# Fitting a nanobody to an enterobacterial regulator

How can a binder cover a surface that mixes oily side chains with charges of both signs? The site on this target, a putative transcriptional regulator from Enterobacterales, poses that problem. Its helices and loops set leucines and alanines, which gain from burial, beside charged groups that are costly to take out of water.

Target sequence: MVPKRLKAAREAAGLSQEKLAELVGIEGVSLNSRLSNYEVGRNTPSFDFIVRIAKALDYPESYFYTIDDDVAEAILQFHRHKNNAVLNPFYDAQDDARKYKTSLDEAKKMVERLLEFINKSTG

Starting nanobody: QVQLVESGGGLVQAGDSLRLSCAASGRISDFHYMGWFRQAPGKERERVASIYGGTGDTDYADSVKGRFTISRDNAKRTLYLQMNTLKPEDTAVYYCAALERRSGEYWGQGTQVTVSS

All structures and effects on binding here are computed, not measured. Numbering is sequential along each chain, with no antibody scheme. Mutations are always in the nanobody, either in its framework or in its binding loops, CDR1 to CDR3. Each variant is compared with the parent, the best design so far.

## Asp59 to Asn

What happens when this CDR2 acid becomes an amide?

Result: Predicted binding is sharply reduced, and the parent stays. Asp59 only grazes target Arg52, yet with Asn no reliable complex emerges. The negative charge may matter near that arginine, although so faint a contact hardly explains the loss.

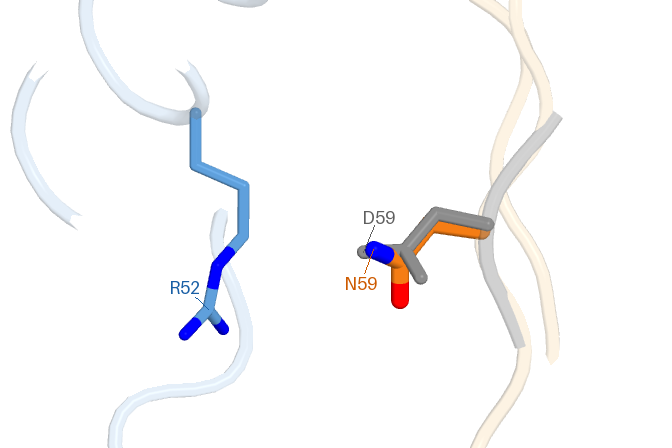
Asp59 to Asn, overlaid on the parent's pose near target Arg52, with the old side chain gray, the new one orange and target residues blue. Only one of the repeated predictions is pictured each time, with dashes for its possible hydrogen bonds; some don't hold up in repeat predictions, and the text doesn't count them.

## Tyr33 to Leu and Gly54 to Ser

How does a smaller side chain in CDR1 fare alongside a serine in CDR2?

Result: The pair is predicted to weaken binding and is dropped. Tyr33 lies against target Leu23 and Ala56 and hydrogen bonds to the Leu23 backbone, whereas Leu33 reaches only Ala56. Ser54 loses glycine's faint contact with target Leu87. Poorer coverage of Leu23 is a plausible cause, but the mutations are not separated.

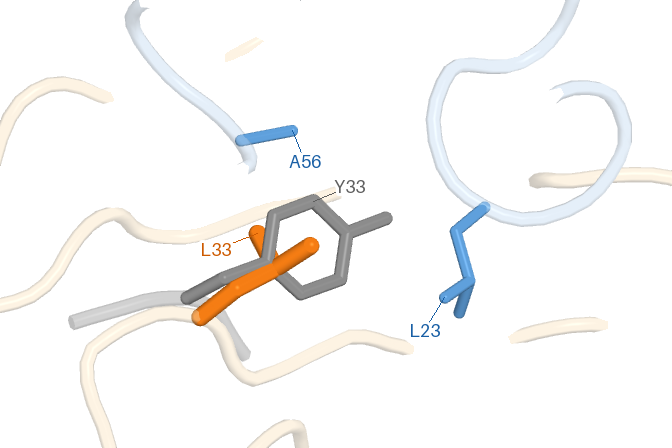
Tyr33 to Leu, with target Leu23 and Ala56.

## Tyr33 to Trp

What does a larger ring do at this CDR1 position?

Result: Trp is expected to reduce affinity greatly, so Tyr stays. The model no longer places the nanobody convincingly. The space over target Leu23 and Ala56 may be too tight for a double ring.

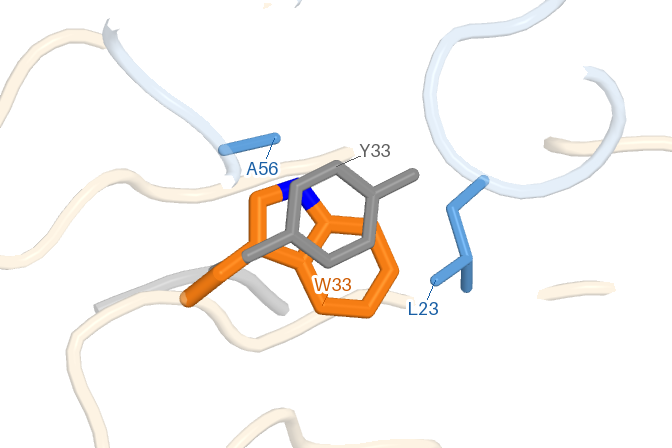
Tyr33 to Trp, with target Leu23 and Ala56.

## Gly53 to Ile

Does a branched side chain here in CDR2 make a difference?

Result: Predicted binding is essentially unchanged, and the parent is retained. Neither residue makes lasting contact with the target, so the added bulk appears to be merely tolerated.

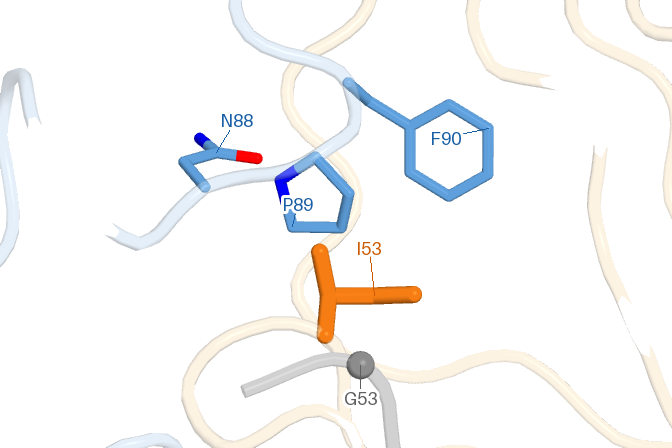
Gly53 to Ile, with target Asn88, Pro89 and Phe90.

## Ile28 to Leu and His32 to Thr

What follows from these two changes in CDR1?

Result: Predicted binding is improved, and this variant becomes the parent. Position 28 has no persistent target contact before or after. Thr32 keeps histidine's hydrogen bond to the target Ala56 backbone and its contact with Asp58, though here it misses Leu57. In CDR3, Gly104 gains a backbone-to-backbone hydrogen bond with target Ala13. The nanobody may be seated better, but neither mutation can be credited alone.

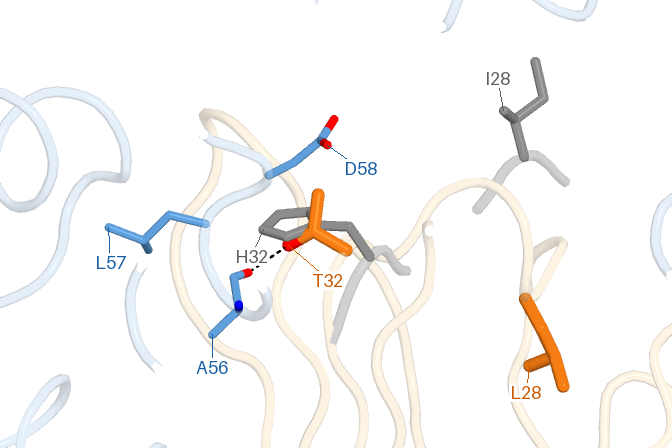
His32 to Thr and Ile28 to Leu, with the old binder overlaid on the new pose by target Ala56, Leu57 and Asp58.

## Tyr33 to Phe, Gly53 to Ile and Arg102 to Gly

How does the design respond to one mutation in each CDR?

Result: Together they are expected to enhance affinity, and all three carry forward. Phe33 cannot make tyrosine's hydrogen bond but still covers target Leu23 and Ala56. Ile53 again makes no stable contact. Arg102 sits near target Arg80, positive against positive, while Gly102 only brushes target Ala12 and Ala13. Relief of that repulsion could explain the gain.

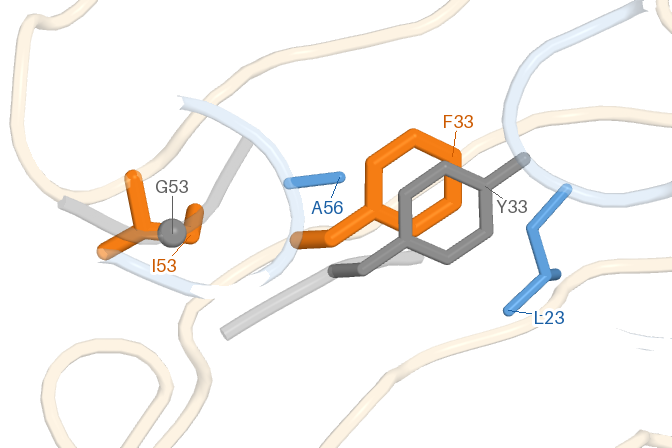
Tyr33 to Phe and Gly53 to Ile, with target Leu23 and Ala56.

## Asp57 to Tyr

What comes of trading this CDR2 acid for a ring?

Result: Tyr is predicted to weaken binding greatly and is not kept. Asp57 forms a salt bridge with target Lys55, whereas Tyr57 simply rests against that lysine. Nonpolar contact seems a poor substitute for the charge pair.

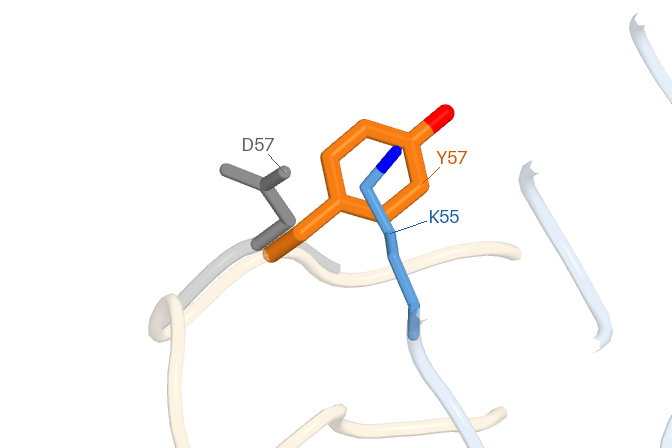
Asp57 to Tyr, with target Lys55.

## Asp59 to Ser, Leu99 to Ser and Gly102 to Ser

What do serines do at one CDR2 and two CDR3 positions?

Result: Predicted binding falls steeply, leaving the parent in place. No dependable pose is found. The variant removes the acid near target Arg52, the leucine touching target Leu15, and the flexible glycine by target Ala12 and Ala13. Any of these could contribute.

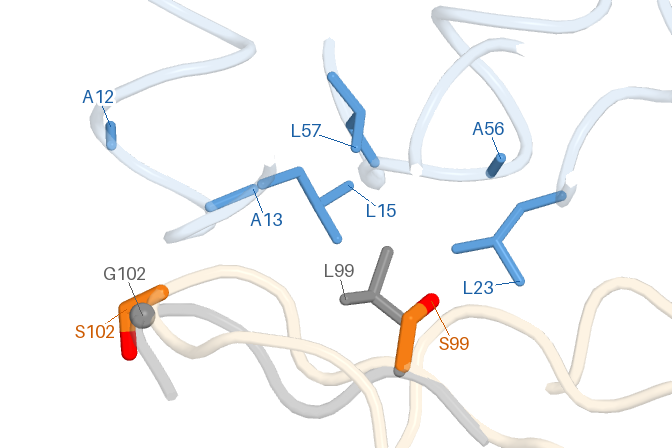
Leu99 to Ser and Gly102 to Ser, overlaid on the parent's pose near target Ala12, Ala13, Leu15 and Leu23.

## Thr32 to His and Tyr52 to Phe

What if CDR1 regains its histidine while CDR2 loses a hydroxyl?

Result: A large drop in affinity is expected, and both are discarded. In the parent, Thr32 hydrogen bonds to the target Ala56 backbone and touches Leu57 and Asp58, while Tyr52 lies along target Lys55 and Ala56. The variant has no trustworthy pose. His32 is compatible with the starting complex, which casts suspicion on Phe52 or the combination.

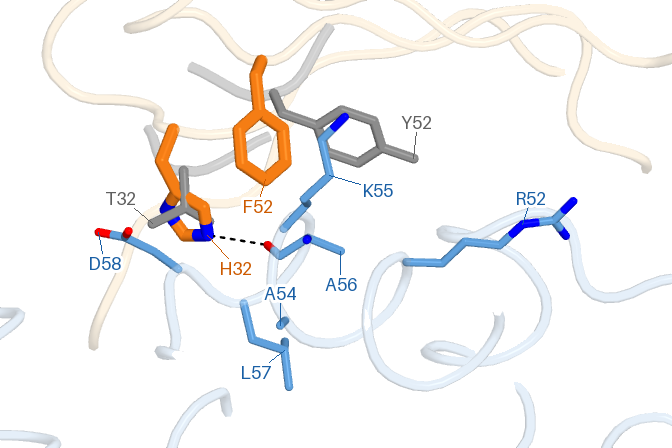
Thr32 to His and Tyr52 to Phe, with target Arg52, Lys55, Ala56, Leu57 and Asp58.

## Leu99 to Ile

Does moving a side-chain branch in CDR3 matter?

Result: Ile is predicted to strengthen binding, giving a new parent. Leu99 in the preceding parent touches target Leu15, while Ile99 reaches both Leu15 and Leu23. Nanobody Glu105 also gains contact with Leu23, though framework Phe37 loses target Glu22. With size and hydrophobicity alike, shape probably accounts for the better fit.

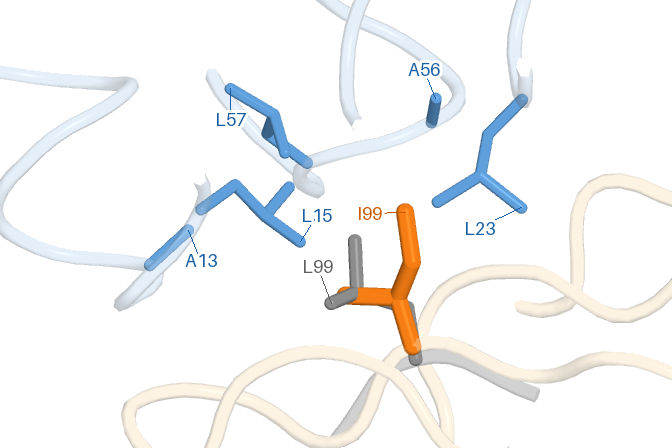
Leu99 to Ile, with target Ala13, Leu15, Leu23, Ala56 and Leu57.

## Phe31 to Leu

How does an aliphatic replacement for this CDR1 ring fare?

Result: Predicted binding stays about level, so Phe31 remains. Unlike Phe31, Leu31 settles against target Phe90, as do nanobody Leu28 and Met34. Asn74 meets target Pro89, while Thr55 loses target Lys55. More contacts need not mean a better design.

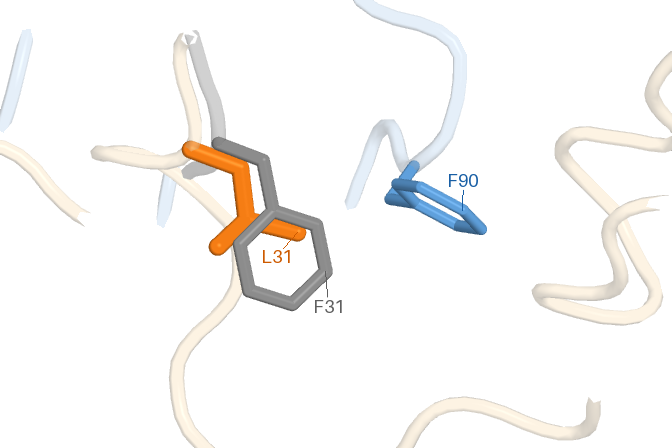
Phe31 to Leu, with the old binder overlaid on the new pose by target Phe90.

## Phe33 to Tyr

What is the effect of restoring this CDR1 hydroxyl?

Result: Little change in affinity is expected, and Phe stays. Tyr33 recovers the hydrogen bond to the target Leu23 backbone, while nanobody Glu105 loses contact with Leu23. Both rings cover Leu23 and Ala56, suggesting that the ring matters more than the hydroxyl. With Ile53 also neutral alone, Arg102 to Gly is the likeliest source of the triple mutant's earlier gain, though it is never tested singly.

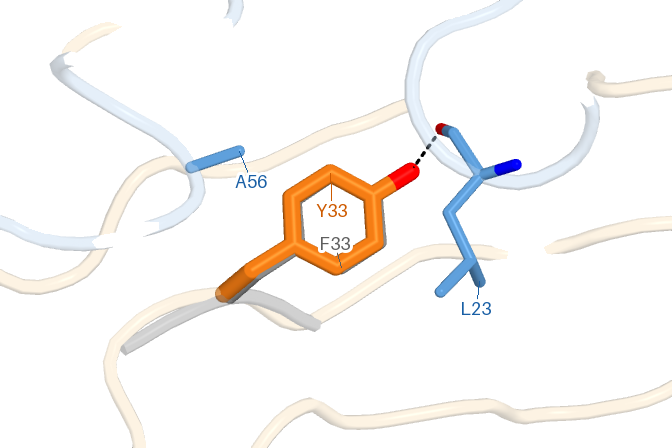
Phe33 to Tyr, with target Leu23 and Ala56.

## Asp59 to Trp and Glu105 to Gln

What happens when CDR2 and CDR3 each give up an acid?

Result: Predicted binding is much reduced, and the parent stands. Asp59 sits near target Arg52, and Glu105 lies across target Leu15, Lys19 and Leu23. Without them the pose is uncertain, and this variant cannot show which loss matters.

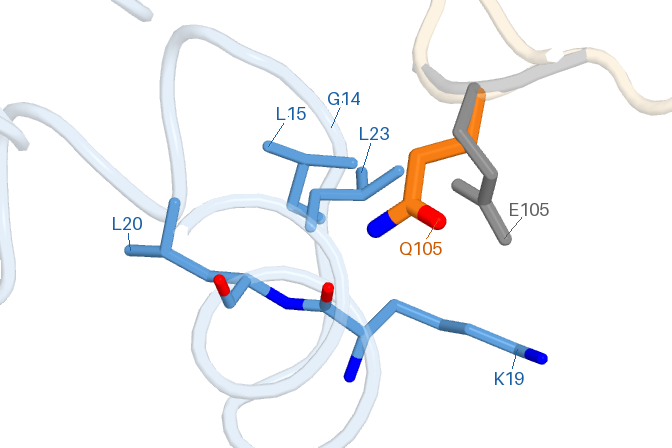
Glu105 to Gln, overlaid on the parent's pose near target Gly14, Leu15, Lys19, Leu20 and Leu23.

## Glu105 to Asp

Does the length of this CDR3 acid matter?

Result: Predicted binding is about the same, so Glu is retained. Asp105 still touches target Leu15 and Lys19 but falls short of Leu23. That extra reach appears dispensable.

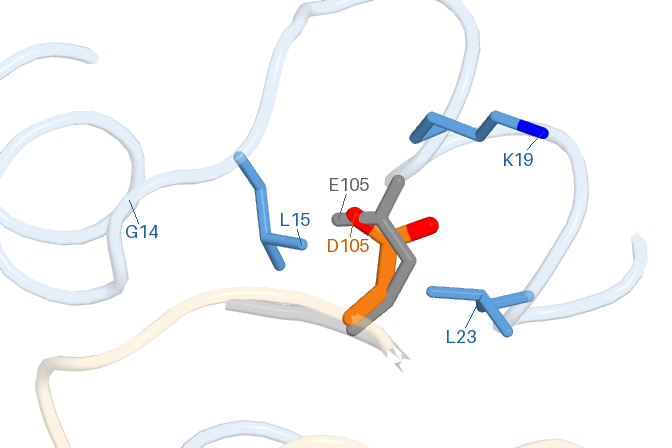
Glu105 to Asp, with target Gly14, Leu15, Lys19 and Leu23.

## Asp59 to Trp

What does this CDR2 mutation do alone?

Result: It is predicted to weaken binding severely and is set aside. Again no credible complex forms, so Trp59 suffices to explain the earlier double mutant, leaving the effect of Gln105 unknown. Every replacement tried for Asp59 removes its charge and fares badly, which suggests a need for an acid near target Arg52.

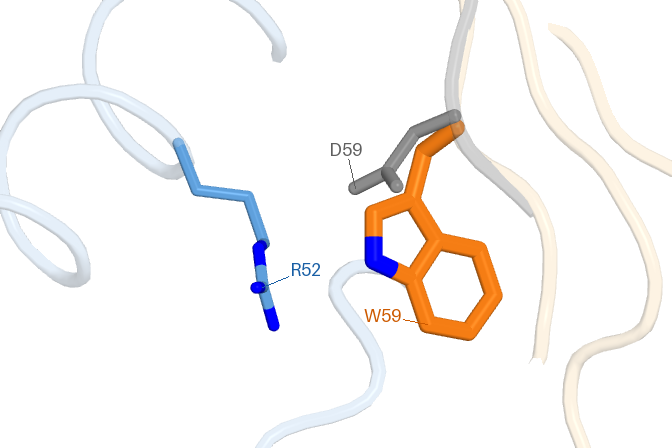
Asp59 to Trp, overlaid on the parent's pose near target Arg52.

## Phe31 to Leu and Ser103 to Arg

How does Leu31 fare with a new positive charge in CDR3?

Result: The pair is expected to leave affinity much as it is, and neither is adopted. Leu31, Leu28 and Met34 again gather on target Phe90, and the Ser29 backbone hydrogen bonds to target Asn88, while Thr55 loses target Lys55. Arg103, like serine, only skims target Ala13, which may be why it has little apparent effect.

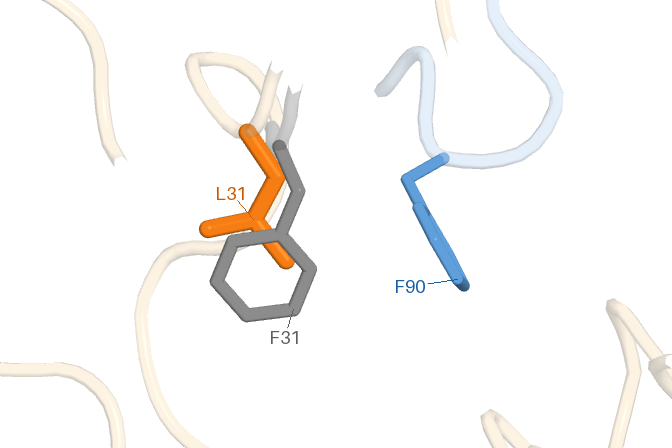
Phe31 to Leu, with the old binder overlaid on the new pose by target Phe90.

## What this target wants

The best design carries Ile28 to Leu, His32 to Thr, Tyr33 to Phe, Gly53 to Ile, Leu99 to Ile and Arg102 to Gly. Its modelled interface is confident, and its predicted binding is far better than that of the starting nanobody.

Final sequence: QVQLVESGGGLVQAGDSLRLSCAASGRLSDFTFMGWFRQAPGKERERVASIYIGTGDTDYADSVKGRFTISRDNAKRTLYLQMNTLKPEDTAVYYCAAIERGSGEYWGQGTQVTVSS

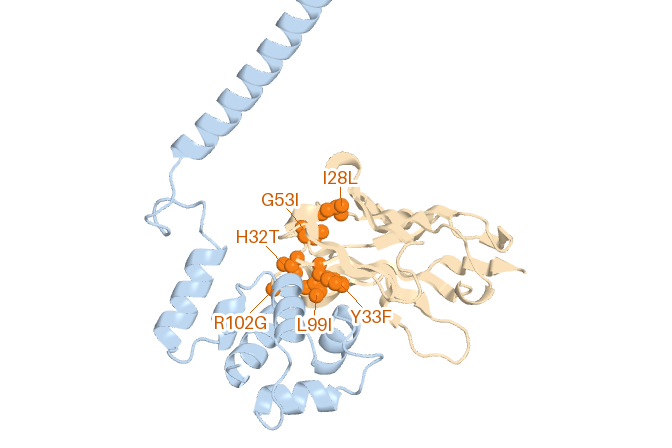
The whole final complex, with the target pale blue, the binder pale orange and side chains that differ from the start as orange spheres.

The predictions favor well-fitted nonpolar cover for target Leu15, Leu23 and Ala56: Ile at nanobody position 99 and a single aromatic ring, Phe or Tyr, at 33. Framework Phe37 and Trp107 also meet Leu23, and Tyr52 lies along target Arg52, Lys55 and Ala56. Thr32 and Gly104 hydrogen bond to the target backbone at Ala56 and Ala13.

Around this patch, the predictions favor complementary charge, with Asp57 paired to target Lys55 and Asp59 near target Arg52. Position 105 accepts either acid. Nanobody Arg45 and Arg101 form salt bridges with target Glu22 and Asp58, though neither is varied here.

The models argue against replacing Asp57 or Asp59, against Trp at 33, and more tentatively against Leu at 33, Phe at 52 and Arg at 102. Extra contact with target Phe90 brings no predicted benefit.